Substitutions in a nanobody against a YjbQ family protein

We begin with a nanobody of 116 residues, modelled against a YjbQ family protein from Pseudomonadota. The structures here are computed rather than measured, so take every effect on binding as a prediction.

Here is the starting design: EVQLVESGGGLVQAGGSLRLSCAASGSFHSILLSGWYRQAPGKQRVVVASIASDGTTKYSNSVKGRFTISRDNAKNTVYLQMNSLKPEDTAVYYCWLQDNYYNNYWGQGTQVTVSS

And here is the target: MPHPSLSIEIPTPQHQALVPVTRQIQRAVEQLGLVDGVVHLIVQHTTCGLMINENADPDVCLDILRRLETLIPWHDSEDRHAEGNTAAHLRSILTGCTLTIPVEHTRLQLGTWQGIFLAEFDGPRTRRILATSISRAEEK

The predicted pose of the binder on its target:
Amino acid sequence: MPHPSLSIEIPTPQHQALVPVTRQIQRAVEQLGLVDGVVHLIVQHTTCGLMINENADPDVCLDILRRLETLIPWHDSEDRHAEGNTAAHLRSILTGCTLTIPVEHTRLQLGTWQGIFLAEFDGPRTRRILATSISRAEEK
Amino acid sequence: EVQLVESGGGLVQAGGSLRLSCAASGSFHSILLSGWYRQAPGKQRVVVASIASDGTTKYSNSVKGRFTISRDNAKNTVYLQMNSLKPEDTAVYYCWLQDNYYNNYWGQGTQVTVSS
């Protein structure tokens, strides 16, 4: 069976941001015609990531970004990368670049408080998420 | 079309109480989350309280113990009981709702003004 894919462009508003993308991913599931199965997501970048986190309180997102800056400061005098953005690469590695989410009846099967976020660590930019549908085989 | 209509805002003295209501009407999918956000002048909109379809609740620290969110599923209505109001609670209060297709709906807002 083919595994159709859809590319989703996400503008990010600032240097560091957790951008909610749950609705965009749900629309991609609908556009891909995925009824039951899984959707696989990958950001096609090295300085942003994908995560599932609480969707109702933006202060969680602000706290996460503040704590990441404390743990992985943007500047480190020992960094050797010419662009000076090693912190973004490291935060991206820790966050991860993929998610796989179950889909039933064309709806993302997230917990009530869960949302999908694109984690921008070196913006503002337009970022790309590739969504791939993997359908469950139908029974007759 | 989904419509959210807030009511119950107004002017109140510090230490007073108000009850906000948010009635949802129209054709919409099952509700996952609903709640209240507020926006003070010159500030970003922030969450005040949220309630899930299973009745679990979350509150910002600034309102815990003073505000209570509740929901009447039969009426598709969300309430915010605001007690012991402070001047820093002065804001436009917005109702929001997220359905099980992750559509977000917002009310037009109701002003709450707490005089010192």
């Amino acid at each position: 069976m083919p595994h159709p894919s859809l590319s989703i462009e996400i503008p990010t508003p600032q240097h560091q941001a957790l951008v909610p993308v749950t609705r965009q991913i749900q629309r991609a599931v609908e556009q891909l015609g995925l009824v039951d199965g899984v959707v696989h997501l990958i950001v096609q970048h090295t300085t942003c990531g994908l995560m599932i986190n609480e969707n109702a309180d933006p202060d969680v997102c602000l706290d996460i970004l503040r704590r990441l800056e404390t743990l992985i400061p943007w500047h480190d005098s020992e960094d050797r990368h010419a662009e000076g953005n090693t912190a973004a690469h490291l935060r991206s590695i820790l966050t991860g670049c993929t998610l796989t989410i179950p889909v039933e009846h064309t709806r993302l099967q997230l917990g009530t408080w869960q949302g999908i976020f694109l984690a921008e660590f070196d913006g503002p930019r337009t970022r790309r998420i590739l969504a791939t549908s993997i359908s469950r085989a139908e029974e007759k | 079309e989904v419509q959210l209509v807030e009511s119950g805002g107004g002017l109140v003295q510090a230490g007073g109480s108000l009850r906000l209501s948010c009635a949802a009407s129209g054709s919409f999918h099952s509700i996952l989350l609903s709640g209240w956000y507020r926006q003070a002048p010159g500030k970003q909109r922030v969450v005040v309280a949220s309630i899930a379809s299973d009745g679990t609740t979350k509150y910002s620290n600034s309102v815990k113990g003073r505000f209570t969110i509740s929901r009447d599923n039969a009426k598709n209505t969300v309430y915010l009981q605001m007690n012991s109001l402070k001047p820093e609670d002065t804001a436009v209060y917005y109702c929001w709702l997220q359905d099980n297709y992750y559509n977000n709906y917002w009310g037009q807002g109701t002003q709450v003004t707490v005089s010192s």

We number each chain sequentially, without an antibody scheme. The binder's CDR3 loop lies against target Arg23, Gln26 and Arg107, with binder Tyr102 also reaching target Thr22, Leu108 and Leu110. Its CDR1 and CDR2 loops gather around target Trp113, while framework residues Tyr37 and Val47 meet the target from Ala56 to Pro58. Each mutant is made from the best design so far, which we call the working design.

Mutant 1. We change lysine 58 to arginine, asparagine 100 to tyrosine and tyrosine 101 to tryptophan. In CDR2, Lys58 forms a salt bridge with target Glu54 and touches Trp113. In CDR3, both old residues touch target Arg107, and Tyr101 also meets target Arg23, Gln26 and Glu30. With all three included, the binder is predicted to outbind the starting design. Arg58 keeps the salt bridge, Trp101 trades target Glu30 for Thr106, and target Arg107 gains hydrogen bonds from binder Tyr102 and the backbone of Tyr100. That closer hold may explain the gain, though no single substitution can claim it. This becomes our working design.

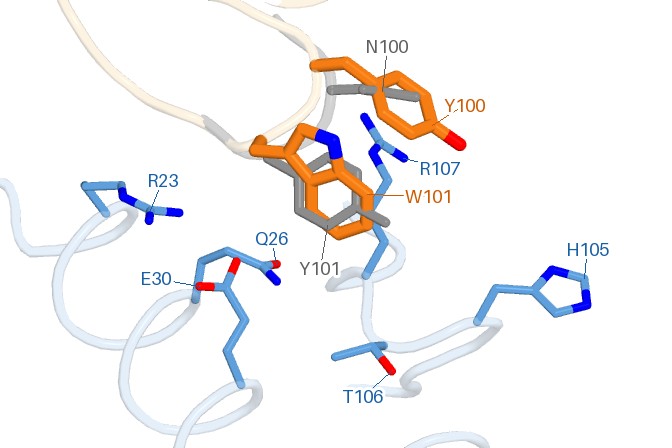
Tyrosine 101 to tryptophan and asparagine 100 to tyrosine near target Arg23, Gln26 and Arg107, with old side chains gray, new ones orange and target residues blue. In every panel, a dashed line is a polar contact in that particular model; the description keeps to bonds found in a majority of the models.

Mutant 2. Next come leucine 33 to phenylalanine in CDR1, serine 50 to threonine in CDR2, and tyrosine 100 to phenylalanine. Leu33 rests on target Thr112 and Trp113, Ser50 on that same tryptophan, and Tyr100 on target Arg107. What this does to predicted binding is reduce it sharply. No reliable pose emerges, so contacts cannot tell us why.

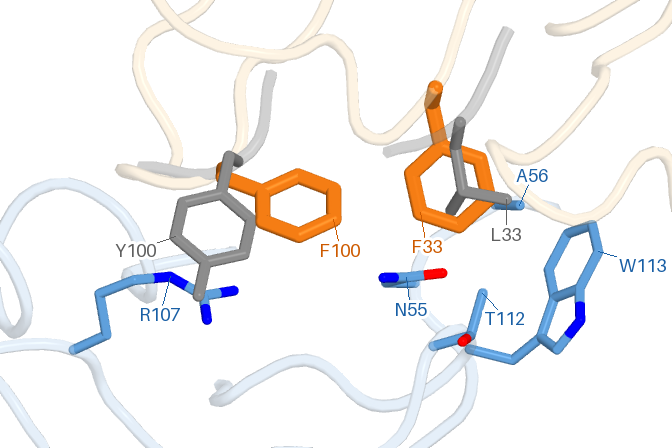
Leucine 33 to phenylalanine and tyrosine 100 to phenylalanine, with target Arg107, Thr112 and Trp113.

Mutant 3. Now take asparagine 103 to tryptophan, in CDR3. The asparagine touches target Arg23 and hydrogen bonds to it. After this substitution, the binder shows a predicted gain in affinity over the working design. The hydrogen bond goes, but Trp103 still lies against the arginine, and its broad aromatic face probably suits that flat, positively charged group. We keep it.

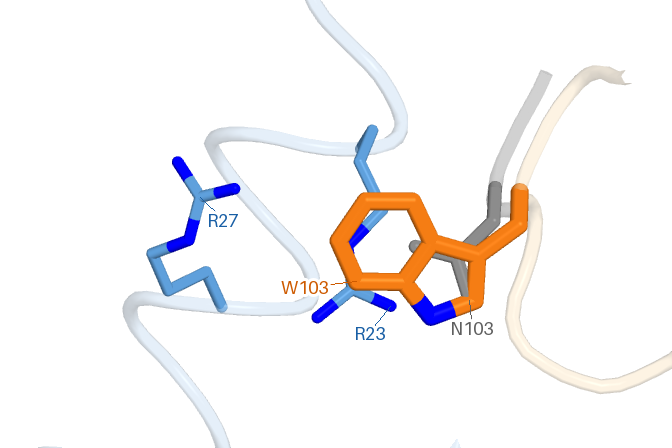
Asparagine 103 to tryptophan, beside target Arg23 and Arg27.

Mutant 4. We change arginine 58 to tyrosine, where the arginine pairs with target Glu54 and leans on Trp113. As long as the tyrosine is there, the binder is expected to underperform the working design. Tyr58 leaves both partners and hydrogen bonds to target Asp57, apparently a poor exchange for a charge pair plus packing. Arg58 stays.

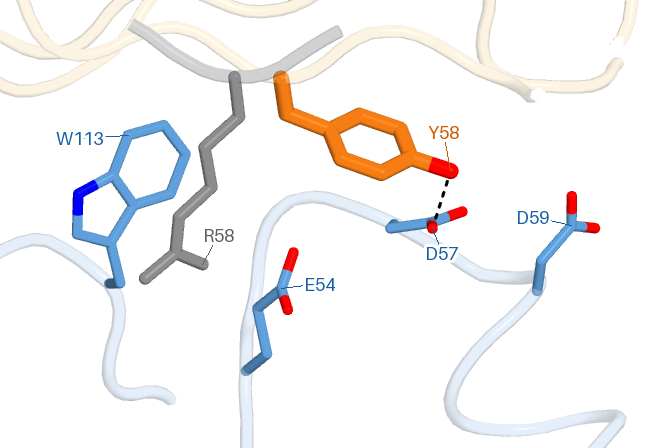
Arginine 58 to tyrosine, among target Glu54, Asp57 and Trp113.

Mutant 5. Here we have leucine 32 to valine in CDR1 and threonine 56 to aspartate in CDR2. Leu32 only grazes target Arg107 and Thr112, and Thr56 just brushes target Trp113. What the pair does to computed binding is improve it. Val32 remains peripheral, while Asp56 settles against target Trp113 and makes a hydrogen bond, presumably accepting it from the ring NH. That is a plausible cause, though neither substitution is tested alone. Both carry forward.

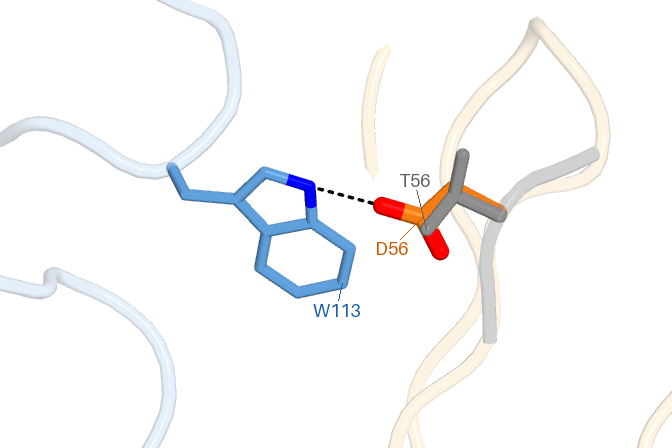
Threonine 56 to aspartate, next to target Trp113.

Mutant 6. Consider serine 50 to valine, where the serine sits against target Trp113. After this substitution, predicted affinity is about level with the working design. Val50 touches the same tryptophan, suggesting that either small side chain can serve. The working design is unchanged.

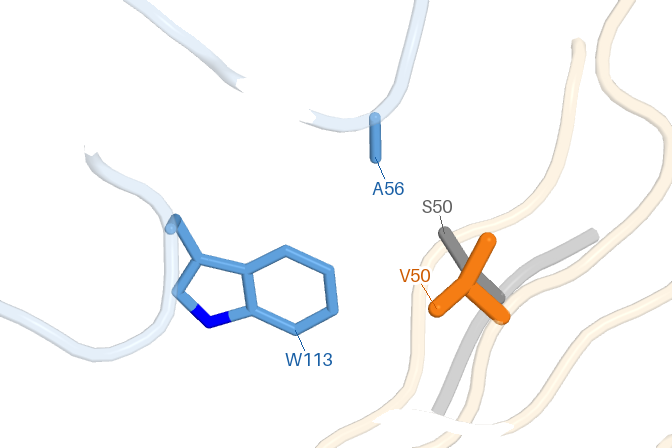
Serine 50 to valine, with target Ala56 and Trp113.

Mutant 7. We combine aspartate 56 to glutamate, tyrosine 100 to arginine and tyrosine 102 to serine. Asp56 bonds to target Trp113 and Tyr100 to target Arg107. Tyr102 spans the target's Thr22 helix and Leu108 loop, hydrogen bonding to the loop. With these included, the binder is predicted to fall far short of the working design, and it cannot be placed with confidence. Serine is probably too small to cover the tyrosine's site, but the other substitutions may share the blame.

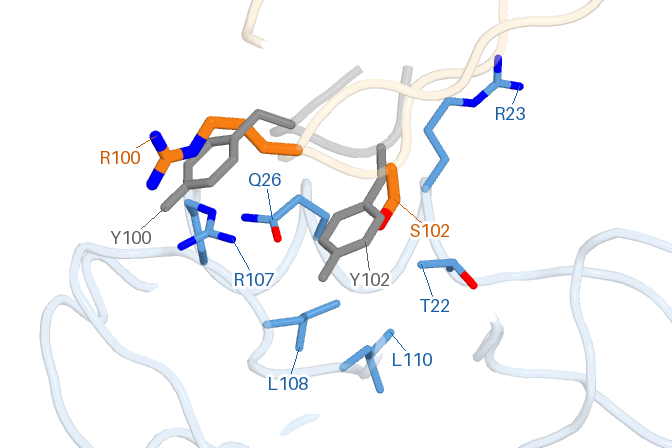
Tyrosine 102 to serine and tyrosine 100 to arginine, near target Thr22, Arg107, Leu108 and Leu110.

Mutant 8. Now we change isoleucine 31 to proline, at a CDR1 position with no lasting target contact. What this does to modelled binding is essentially nothing. Pro31 makes no steady contact either, and binder Leu33 slips off target Thr112 at no evident cost. We stay with the working design.

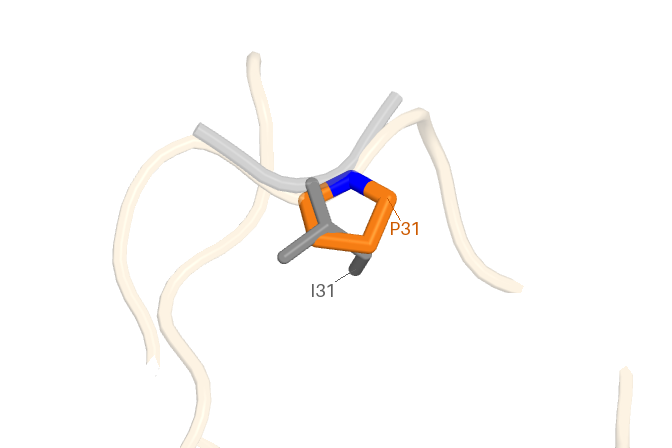
Isoleucine 31 to proline, with no target residue near enough to draw.

Mutant 9. Take leucine 33 to phenylalanine, arginine 58 to phenylalanine and tyrosine 102 to arginine. Leu33 and Arg58 flank target Trp113, Arg58 pairs with target Glu54, and Tyr102 bonds to target Arg107 and Leu108. After these substitutions, we see a large predicted loss in affinity. The pose is uncertain, so we can only suspect the missing charge pair, or the new positive charge near the target's arginines.

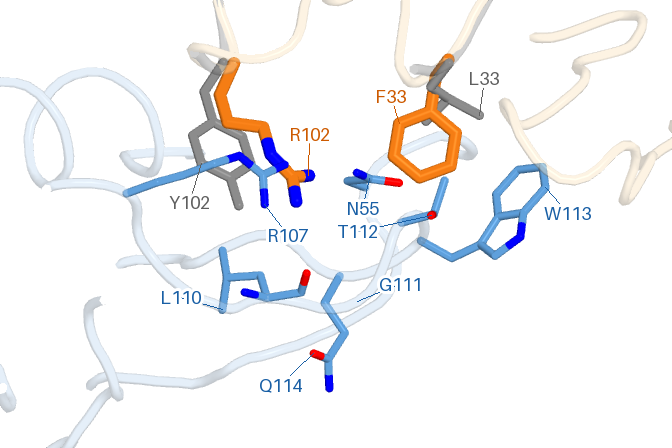
Tyrosine 102 to arginine and leucine 33 to phenylalanine, laid onto the working design's pose near target Arg107, Thr112 and Trp113.

Mutant 10. We change tryptophan 103 to leucine, where the tryptophan lies against target Arg23. As long as leucine is included, the binder is expected to trail the working design. Leu103 still touches the arginine, while binder Leu33 loses target Thr112. A likely reason for the drop is that leucine offers no aromatic face to the positive charge. Trp103 stays.

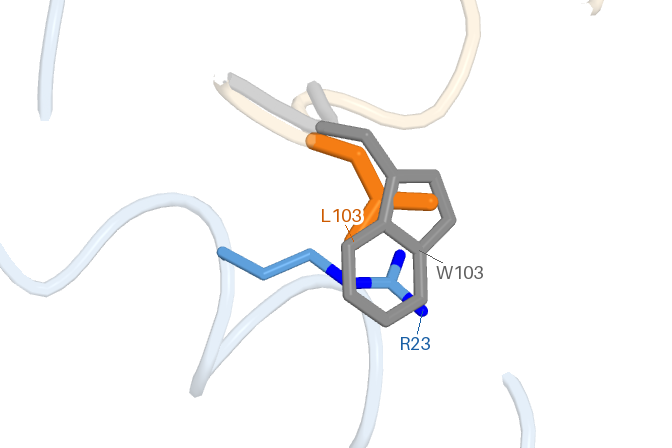
Tryptophan 103 to leucine, beside target Arg23.

Mutant 11. At the same contact with target Arg23, we try tryptophan 103 to phenylalanine. The effect on predicted binding is next to none. Phe103 keeps the contact, and alongside the asparagine and leucine results, this suggests that an aromatic ring matters more than its size. The working design retains Trp103.

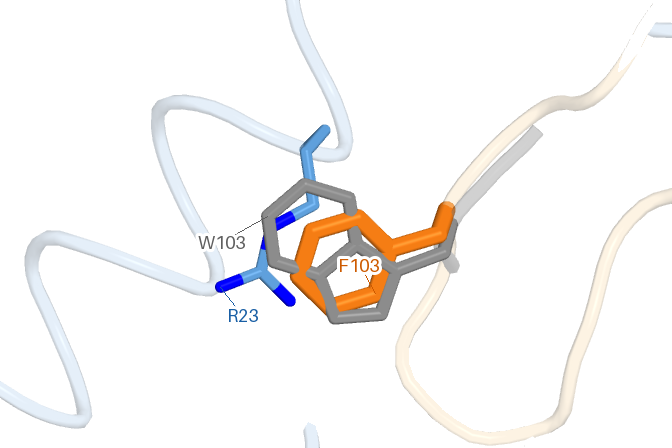
Tryptophan 103 to phenylalanine, beside target Arg23.

Mutant 12. Here are serine 50 to tyrosine, aspartate 56 to glutamate and tyrosine 100 to proline. Ser50 and Asp56 meet target Trp113, and Tyr100 meets target Arg107. After all three, computed affinity falls far below the working design's. Tyr50 adds contacts with target Ala56 and the Asp57 backbone, and Pro100 keeps its predecessor's contacts. But Glu56 lacks the hydrogen bond to target Trp113, and binder Tyr102 lets go of target Arg107. Those losses may outweigh the additions.

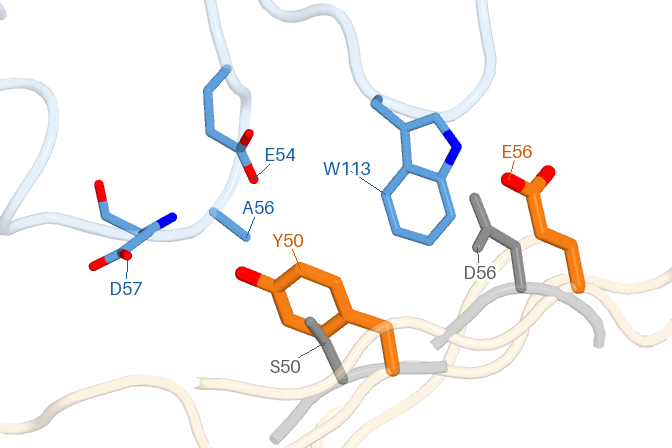
Serine 50 to tyrosine and aspartate 56 to glutamate, with target Ala56, Asp57 and Trp113.

Mutant 13. We try leucine 33 to tyrosine, tyrosine 100 to arginine and tyrosine 102 to threonine. The leucine touches target Thr112 and Trp113, and both old tyrosines hold target Arg107. With this set included, the binder is predicted to underperform the working design badly. There is no trustworthy pose, but crowding at binder position 33 and the loss of the CDR3 rings are both possible causes.

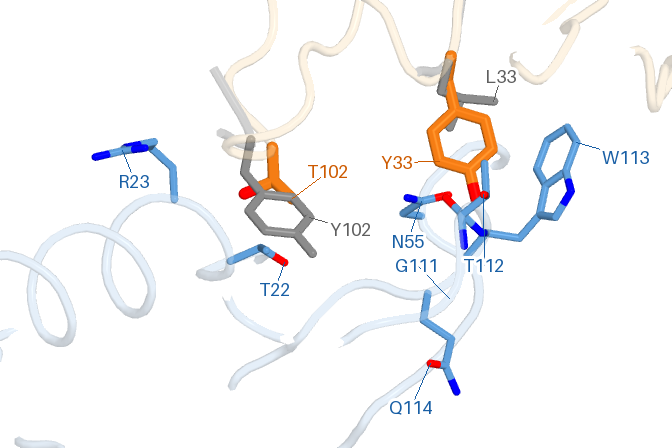
Tyrosine 102 to threonine and leucine 33 to tyrosine, laid onto the working design's pose near target Thr22, Arg23, Thr112 and Trp113.

Mutant 14. We combine isoleucine 31 to proline, serine 50 to valine and, in CDR3, glutamine 98 to methionine. Ile31 has no steady partner, Ser50 touches target Trp113, and Gln98 by now only skims target Asn55. What this mutant does to predicted binding is improve it. Pro31 stays clear, Val50 keeps its contact, and Met98 lightly brushes target Asn55 and Thr112, so contacts explain little. The first two substitutions are each neutral alone, which points to the methionine or a combined effect. All three carry forward.

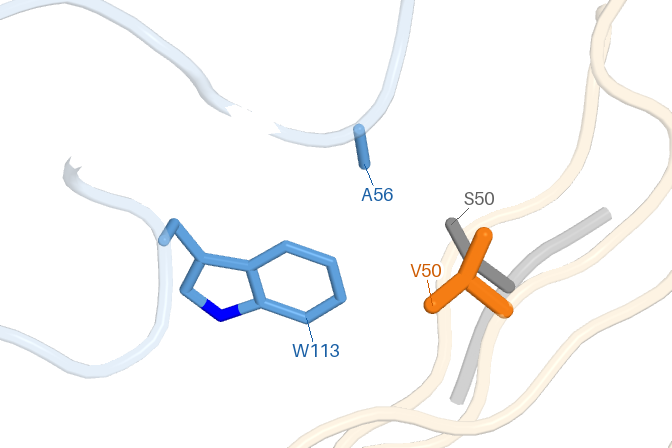
Serine 50 to valine, near target Ala56 and Trp113.

Mutant 15. Now we change leucine 33 to serine, where the leucine rests on target Thr112 and Trp113. After this substitution, the binder shows a predicted loss in affinity. Ser33 reaches only the tryptophan, which binder Ala52 now also presses against. Since the threonine contact disappears harmlessly in mutant 8, lost hydrophobic bulk seems the likelier cause. Leu33 stays.

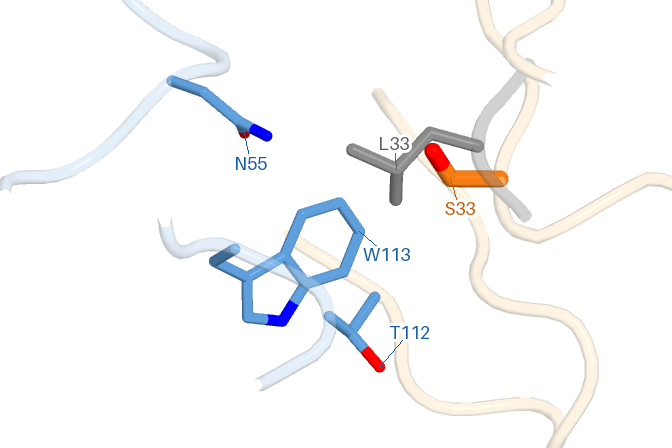
Leucine 33 to serine, with target Asn55, Thr112 and Trp113.

Mutant 16. Take valine 32 to methionine, leucine 33 to isoleucine and, in CDR2, alanine 52 to methionine. Leu33 sits on target Thr112 and Trp113, Ala52 grazes both, and Val32 grazes target Arg107 and Thr112. As long as these are included, the binder is expected to bind far more weakly than the working design. No dependable pose results, so crowding from longer or differently branched side chains is only a guess.

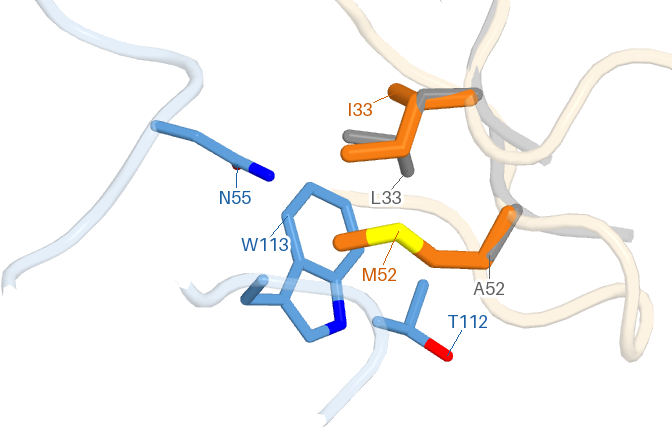
Leucine 33 to isoleucine and alanine 52 to methionine, laid onto the working design's pose near target Asn55, Thr112 and Trp113.

Mutant 17. We pair arginine 58 to isoleucine with tyrosine 102 to histidine. Arg58 holds target Glu54 and Trp113, while Tyr102 links the target's Thr22 helix and Leu108 loop. What the pair does to modelled binding is reduce it greatly, leaving the pose unresolved. Isoleucine cannot form a salt bridge and histidine has less reach than tyrosine, so both patches may suffer at once. The working design stands.

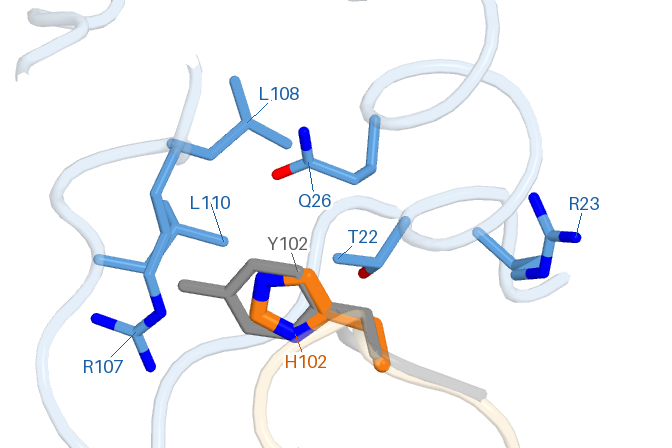
Tyrosine 102 to histidine, among target Thr22, Gln26, Arg107, Leu108 and Leu110.

Our best design is therefore mutant 14, with a confidently modelled interface and far better predicted binding than the start. It carries Pro31, Val32, Val50, Asp56, Arg58, Met98, Tyr100, Trp101 and Trp103.

Here is its sequence: EVQLVESGGGLVQAGGSLRLSCAASGSFHSPVLSGWYRQAPGKQRVVVAVIASDGDTRYSNSVKGRFTISRDNAKNTVYLQMNSLKPEDTAVYYCWLMDYWYWNYWGQGTQVTVSS

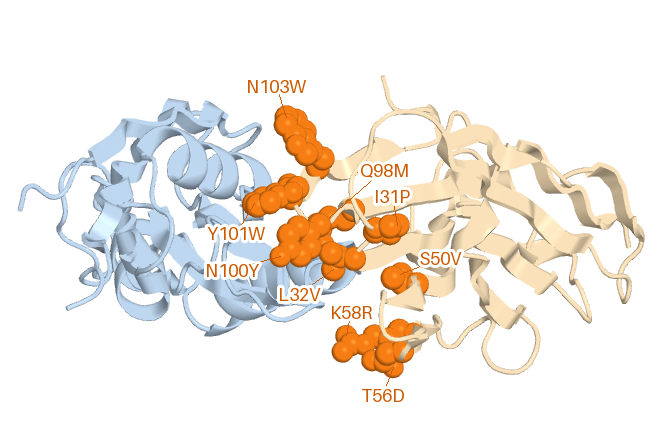
The whole final complex, with the target pale blue, the binder pale orange and side chains that differ from the start as orange spheres.

So what does this target want? Around its Arg23 and Arg107, the predictions favor an aromatic CDR3: binder Tyr100 and Trp101 against target Arg107, binder Tyr102 spanning helix and loop, and tryptophan or phenylalanine at binder position 103 against target Arg23. Around target Trp113, they favor a binder with leucine at 33, a small residue such as valine or serine at 50, aspartate at 56 to accept a hydrogen bond, and arginine at 58 to pair with target Glu54.

They argue against serine at binder position 33, tyrosine at 58, and leucine or asparagine at 103. Every mutant that replaces binder Tyr102 or puts a ring at 33 also fares far worse, though always alongside other substitutions, so the predictions favor leaving that tyrosine and that leucine in place.